Engineer: The target is a DUF4440 domain-containing protein from Sphingomonadales: MITALALLIAQSAAPAPAAIPPIETARETIAAQDSALFWAAFEGCDGDKVRRYLTDDFRMIHDVGGLVVESGDEFAQQIAQSCTDREEGGPQEGYLNRRLLVPGTRQVTPLGDWGVLERGGHTFHERRMRPAGTYDANDPGGPTWVQVGGARYIHVWRWMSEEGRFRLAESISVDHGAAPPYPPSLPEEGG

The starting binder is a nanobody: QVQLVESGGGLVQPGGSLRLSCAASGISGNILGMGWYRQAPGKQRELVARSRRGRPLEYADSVKGRFTISRDNDKSTVYLQMNSLKPEDTAVYYCNILVFRMSRDEVETSWGQGTQVTVSS

Predicted starting complex, target first:
């Protein structure tokens, strides 16, 4: 009798696909994932990390441009290229950007056991050297963050049961320019 | 800052051919489309040919069958092959590009400075 072969066969069972978490847990998970994804896409600048949050068939739809991204690979590659461009000697050397949620606007709604819909408002910012004071154009001021955009967004997160995680399948943005200003920074803005 | 440089214009006899090129540089985003427009003296600028992602190629009726738009493999250069040229094709030809800038969640349009095409004997 071949006892070793029977043991190998008995130990080869695959794990079952994971069930979608309850909505309360999903809300917390999506809040964390949205923040981590857009940090990696913007200020944190890490295309490999961005890729892990996206489905293969990810797409991004913009109310002005229509279908602006057609896959998870395309989005992640654009981020990776942006990161390379910011390096010393690159065409965007020193560029830094940030995406912020408009506080209080995130809502997460179940889409059965298939996924969740996330809605909210977000704004986009760039770090810029403050213009030189009125007295010397060659002496740039310290860095400031300037809001350069904003929109309402709809994110569709698909539950990937084989992976036990959510991935972003669709990002739709509308009403560009309609998002309210991010709450004002501390009163150091004399201008 | 996207920069567009057109080339390949010139003087040609009726029935001749020209190939226009438009090289884009400084692209920070996804190219949504590239195209060619023209403006003859005293006329409005008009679409000649356009390539947009996920859509069929577009041509003005007056150039169908004679002109062909194409893009190179790196997708940053667009060409306009112009065959069977007529005096009515005389114009300044402009390249145009539509780009999605992810960093601003914004769609931008940029234009080249133009290249002259003159069709005369």
């Amino acid at each position: 009798m071949i006892t070793a072969l029977a043991l190998l066969i008995a130990q080869s069972a695959a794990p079952a696909p994971a069930a979608i978490p309850p909505i309360e847990t999903a809300r917390e998970t999506i809040a964390a994932q949205d923040s981590a994804l857009f940090w990696a896409a913007f200020e944190g600048c890490d295309g490999d990390k961005v890729r892990r949050y996206l489905t293969d068939d990810f797409r991004m739809i913009h109310d002005v441009g229509g279908l602006v991204v057609e896959s998870g690979d395309e989005f992640a590659q654009q981020i990776a290229q942006s990161c390379t461009d910011r390096e010393e000697g690159g065409p965007q050397e020193g560029y830094l950007n940030r995406r912020l949620l408009v506080p209080g606007t995130r809502q997460v709604t179940p889409l059965g056991d298939w996924g969740v819909l996330e809605r909210g408002g977000h704004t986009f910012h760039e770090r810029r050297m403050r213009p030189a004071g009125t007295y010397d154009a060659n002496d740039p001021g310290g860095p400031t963050w300037v809001q350069v955009g904003g929109a309402r967004y709809i994110h569709v997160w698909r539950w990937m049961s084989e992976e036990g995680r959510f991935r972003l399948a669709e990002s739709i943005s509308v009403d560009h320019g309609a998002a309210p200003p991010y709450p004002p920074s501390l009163p150091e803005e004399g201008g | 800052q996207v920069q567009l440089v057109e080339s390949g214009g010139g003087l040609v006899q009726p029935g001749g051919s020209l190939r226009l090129s438009c090289a884009a540089s400084g692209i920070s985003g996804n190219i949504l489309g590239m195209g060619w427009y023209r403006q003859a003296p005293g006329k409005q600028r008009e679409l000649v040919a356009r390539s947009r992602r996920g859509r069929p190629l577009e041509y003005a009726d007056s150039v169908k069958g004679r002109f062909t738009i194409s893009r190179d493999n790196d997708k940053s250069t667009v060409y306009l092959q112009m065959n069977s040229l007529k005096p009515e094709d005389t114009a300044v030809y402009y390249c145009n590009i539509l780009v999605f800038r992810m960093s601003r969640d914004e769609v931008e349009t940029s234009w080249g400075q133009g290249t002259q095409v003159t069709v005369s004997s």

How does it sit on the target?

Analyst: All structures and effects described here are computed predictions, so real binding may differ. Numbering runs sequentially along each chain, without an antibody scheme. In the binder's CDR1, N30 meets target V68, E74 and Q78, while L32 rests on target G65 and V68. In CDR2, R53 forms salt bridges with target E70 and E74. CDR3 spreads from F100 to V107 across a surface that includes target M60, H62, F75, E126 and H176.

Engineer: Does the L32F variant represent an improvement in predicted binding?

Analyst: Yes, a predicted improvement, and it becomes the running best. Like leucine, phenylalanine lies against target G65 and V68, but its broad ring may cover the exposed backbone at the glycine better. Elsewhere, binder R53 reaches target L67 and binder D105 gains a hydrogen bond to target S173, while binder N30 loses one to target Q78.

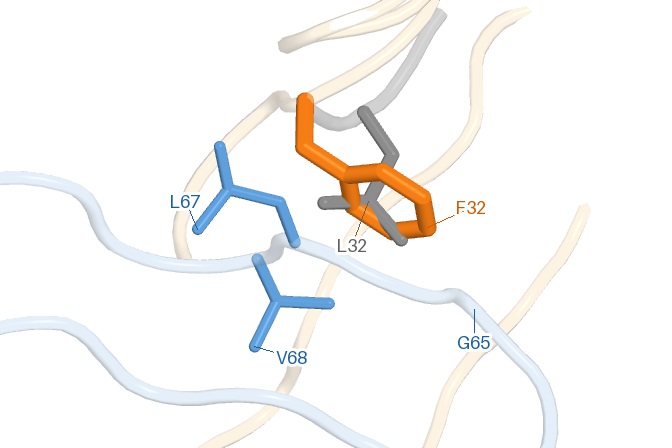
L32F is shown with the old side chain in gray, the new one in orange, and target G65, L67 and V68 in blue. Here and below, any dashes link polar atoms that lie close in one sampled model; the text goes by what most predictions agree on, which may be fewer bonds.

Engineer: Relative to the running best, would V107P be expected to raise or lower binding?

Analyst: Lower it, most likely by a lot, so valine stays. Proline keeps valine's contacts with target H62 and V64 and adds G65, while binder N30 trades its hydrogen bond to the target V68 backbone for one to Q78. That hardly explains the drop. Proline's constrained backbone may suit this stretch of CDR3 poorly.

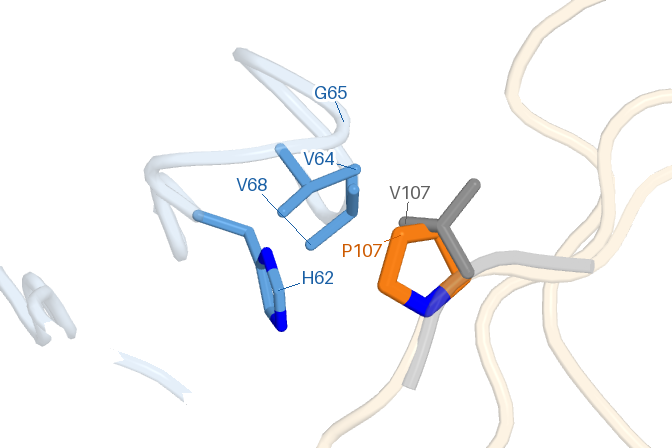
V107P is shown beside target H62, V64, G65 and V68.

Engineer: After the M102F mutation, does modelled binding go down?

Analyst: No, it is predicted to stay about level. In the running best, this CDR3 methionine touches F75, Q78 and I79 on a target helix. Phenylalanine gives up Q78 and adds target F38, A41, F42 and M60. The wider hydrophobic contact brings no evident benefit, and methionine is kept.

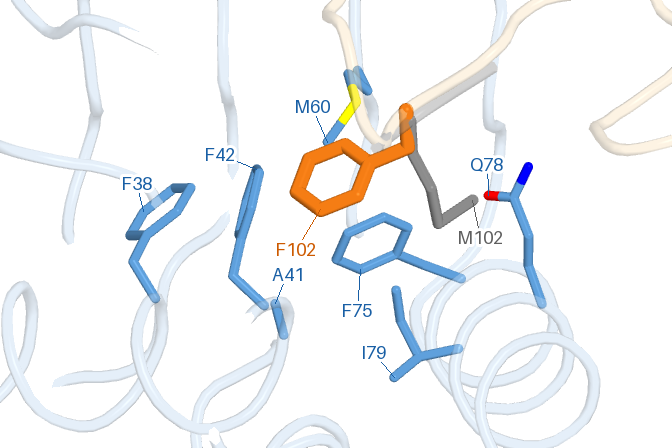
M102F is shown among target F38, A41, F42, M60, F75, Q78 and I79.

Engineer: Would the S103G variant be expected to bind less well than the running best?

Analyst: No, comparable binding is expected. This CDR3 serine leans on target Y95 and hydrogen-bonds to it, and also makes a backbone hydrogen bond with target N97. Glycine only grazes that area. Serine stays, though its bonds seem to add little, perhaps because water can replace them.

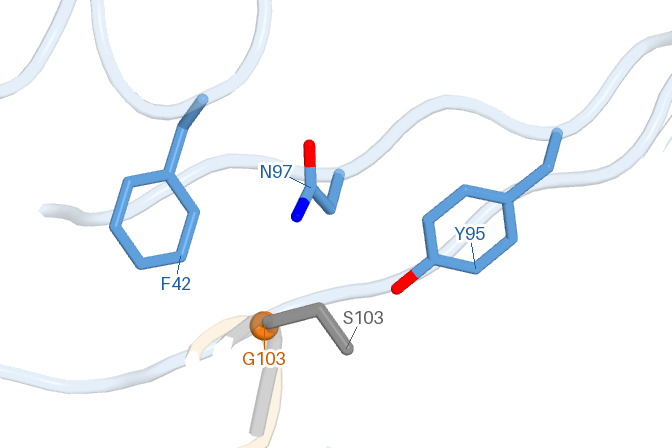
S103G is shown near target F42, Y95 and N97.

Engineer: Is the R53K variant an improvement in computed binding?

Analyst: Yes, the predictions favor it, and it joins L32F in the running best. Lysine preserves CDR2's salt bridges with target E70 and E74. It loses arginine's hydrogen bond to the target V68 backbone but settles against V68 and V69, so the slimmer cation may fit this strand better. Binder V107 also picks up target G65, while binder N30 loses its bond to target V68.

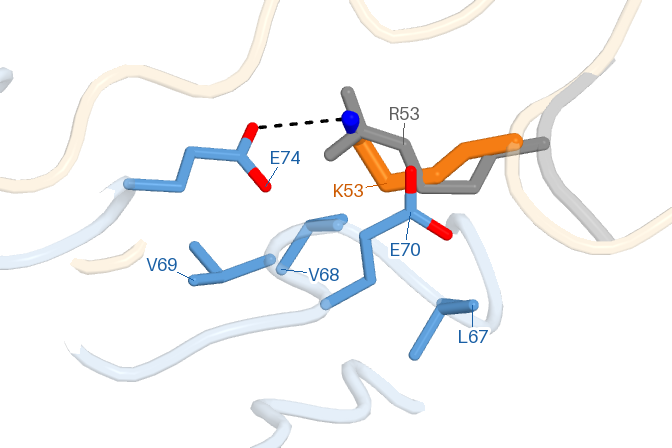
R53K is shown with target L67, V68, V69, E70 and E74.

Engineer: Would M102I be expected to raise or lower binding?

Analyst: Neither; it is predicted to leave binding about unchanged, so it is not carried forward. Methionine now touches target F42 as well as F75, Q78 and I79. The shorter, branched isoleucine holds only the helix contacts, which suggests that reaching F42 is dispensable.

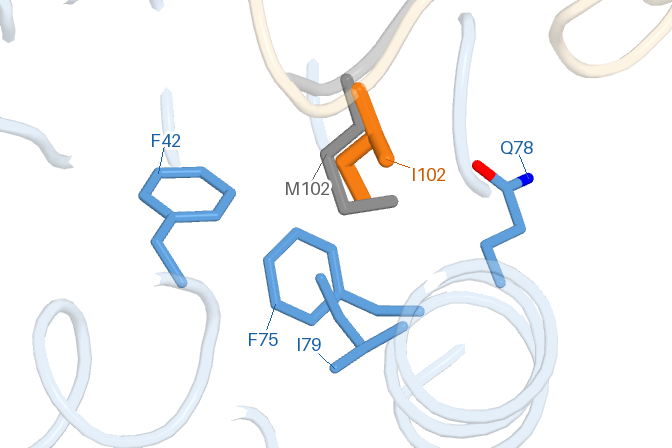
M102I is shown beside target F42, F75, Q78 and I79.

Engineer: Does modelled binding fall with the V107L mutation?

Analyst: Yes, predicted binding falls sharply, and valine is retained. Leucine touches the same target residues, H62, V64 and G65, but binder K53 loses its salt bridge with target E70 and its contacts with L67 and V69. The extra bulk may shift how the nanobody sits. Taken with proline, this suggests a position sensitive to shape.

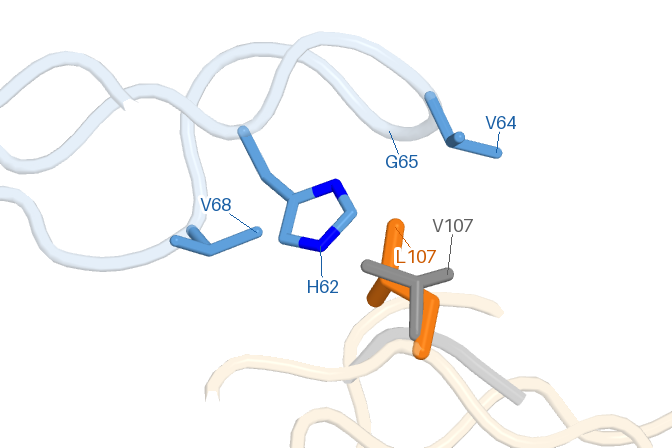
V107L is shown next to target H62, V64, G65 and V68.

Engineer: Is F32S predicted to bind less well than the running best?

Analyst: Yes, weaker binding is expected, so phenylalanine stays. The small, polar serine still meets target V68 but no longer covers G65. That fits the earlier inference that this patch rewards a broad hydrophobic side chain from CDR1.

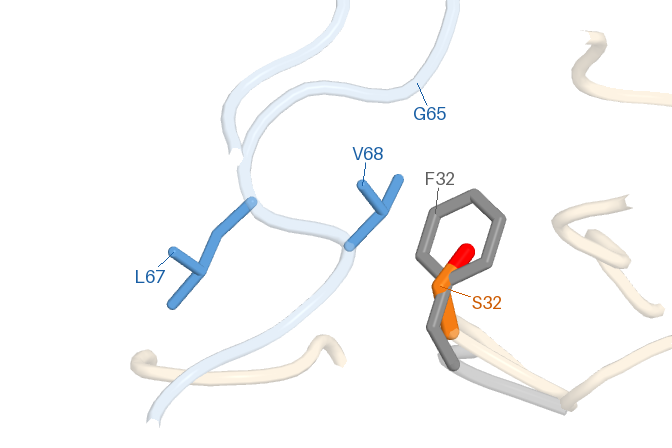
F32S is shown with target G65, L67 and V68.

Engineer: Does the M102H variant improve predicted binding?

Analyst: No; modelled binding is neither clearly better nor worse. Histidine keeps methionine's contacts with target F42, F75 and I79, and hydrogen-bonds to target Q78 and the A41 backbone. Binder N30 regains target V68 and E74, while binder S103 loses its bond to target Y95. The new bonds may only repay the cost of burying a polar ring. Methionine remains.

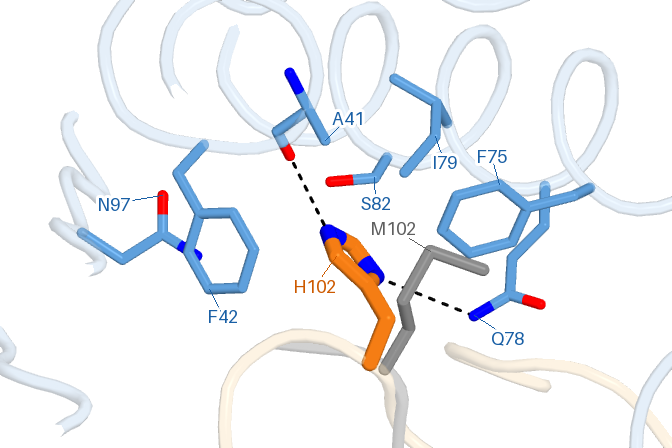
M102H is shown among target residues including A41, F42, F75, Q78 and I79.

Engineer: Relative to the running best, is D105G expected to raise or lower binding?

Analyst: Lower it, according to the predictions, so aspartate is kept in CDR3. Glycine preserves the backbone hydrogen bonds with target H62 and H176. However, it loses the side chain's bonds to target S173 and H176 and its fit against F124 and H176, which probably help anchor the loop. Binder M102 also gains target F38, and binder V107 loses target G65.

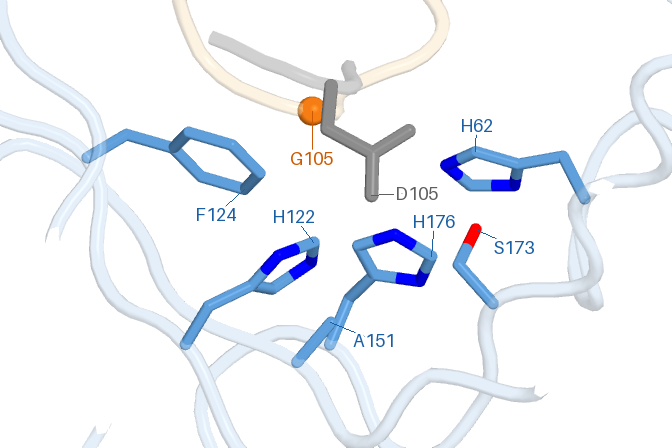
D105G is shown with target H62, H122, F124, A151, S173 and H176.

Engineer: After the G54D mutation, does computed binding drop?

Analyst: Yes, a large drop is predicted, and glycine stays. This CDR2 glycine only brushes target L67 and E70. Aspartate presses against L67, and binder D105 loses its close packing with target H176. The contacts alone do not account for so large an effect. Repulsion from target E70 may contribute, or the loop may need glycine's flexibility.

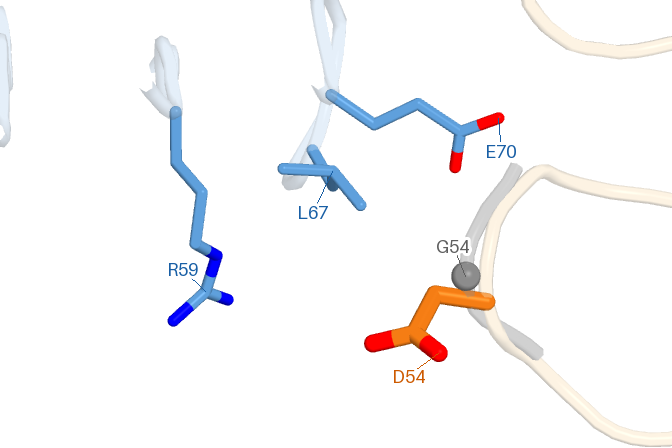
G54D is shown near target R59, L67 and E70.

Engineer: Is weaker binding predicted for the F100Y variant?

Analyst: No, similar binding is expected, and phenylalanine is retained. Either ring at this CDR3 position sits on target M60, H62, V68 and V69, so the added hydroxyl appears merely tolerated. Binder N30 recovers its contacts with target V68 and E74, while binder V107 slips off target G65.

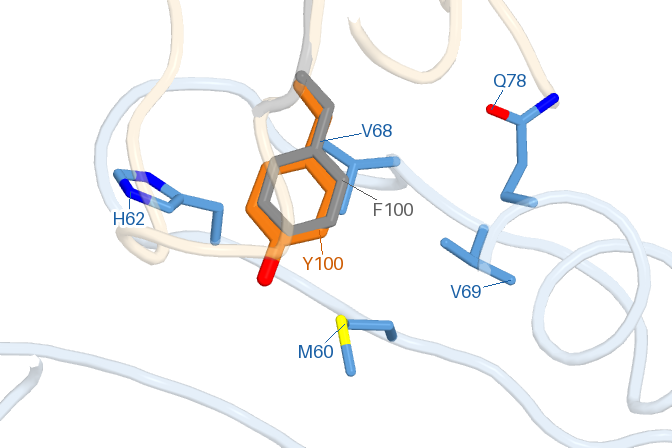
F100Y is shown beside target M60, H62, V68, V69 and Q78.

Engineer: Does N30D represent an improvement in predicted binding?

Analyst: No; computed binding is about the same, so asparagine stays. Both side chains rest against target Q78 and are similar in size. The added negative charge in CDR1 finds no new partner and carries no evident penalty.

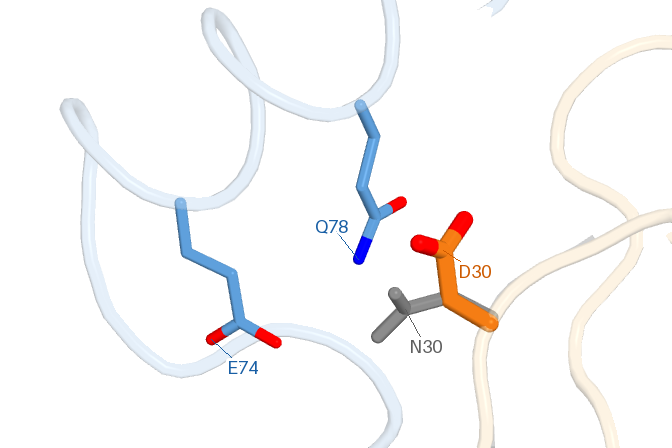
N30D is shown next to target E74 and Q78.

Engineer: Would N30I be expected to raise or lower binding?

Analyst: Raise it, most likely, and it enters the running best. Isoleucine keeps the contact with target Q78 and adds E74, a helical turn away. Both have carbon stems beneath their polar tips, which may suit a hydrophobic neighbour better than asparagine or aspartate. The gain comes even though binder K53 loses target V69 and binder S103 loses target Y95.

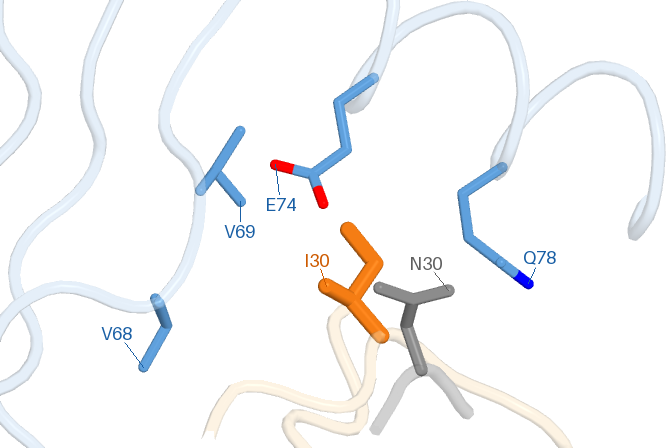
N30I is shown with target V68, V69, E74 and Q78.

Engineer: With the F100D mutation, does modelled binding go down?

Analyst: Yes, it is predicted to go down steeply, so phenylalanine remains. Aspartate still touches target H62 and V68 but loses M60 and V69. Binder K53 also loses its salt bridge with target E70, and binder D105 its backbone hydrogen bond to target H62. Since tyrosine is tolerated, the likely problem is replacing a ring with a small, charged group on a largely hydrophobic patch.

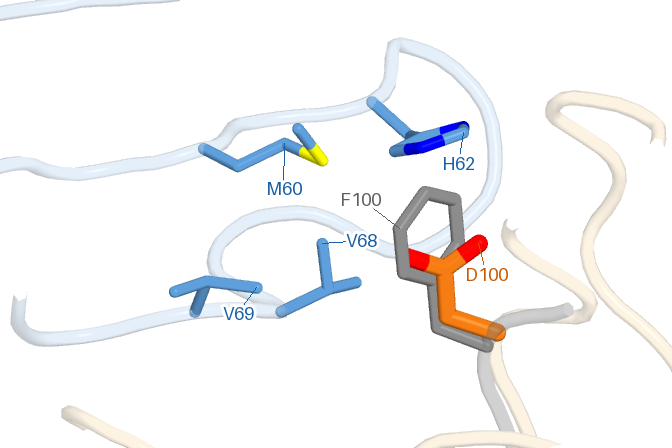
F100D is shown among target M60, H62, V68 and V69.

Engineer: Which design is best overall?

Analyst: N30I/L32F/R53K, which is predicted to bind far better than the start and has a confidently modelled interface. Its sequence is: QVQLVESGGGLVQPGGSLRLSCAASGISGIIFGMGWYRQAPGKQRELVARSRKGRPLEYADSVKGRFTISRDNDKSTVYLQMNSLKPEDTAVYYCNILVFRMSRDEVETSWGQGTQVTVSS

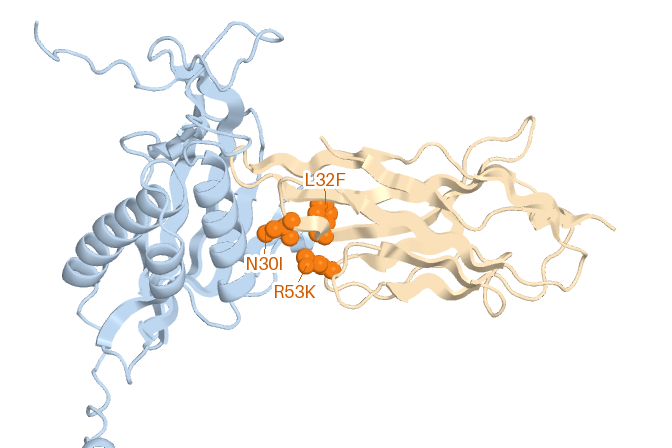
The whole final complex is shown with the target in pale blue, the binder in pale orange, and the side chains that differ from the start as orange spheres.

Engineer: What does this target want from a binder?

Analyst: The predictions favor hydrophobic cover over the target surface from M60 to V69, supplied by phenylalanine at binder position 32, an aromatic ring at 100 and valine at 107. Around that, they favor binder I30 against the target helix, binder K53 paired with target E70 and E74, and binder D105 bonded to target S173 and H176. Binder R104 pairs with target E126, though no variant tests its importance. Binder positions 102 and 103 are permissive, and extra contacts at 102 bring no expected gain.

In the binder, the predictions argue against serine at 32, glycine at 105 and, most strongly, aspartate at 54 or 100 and proline or leucine at 107.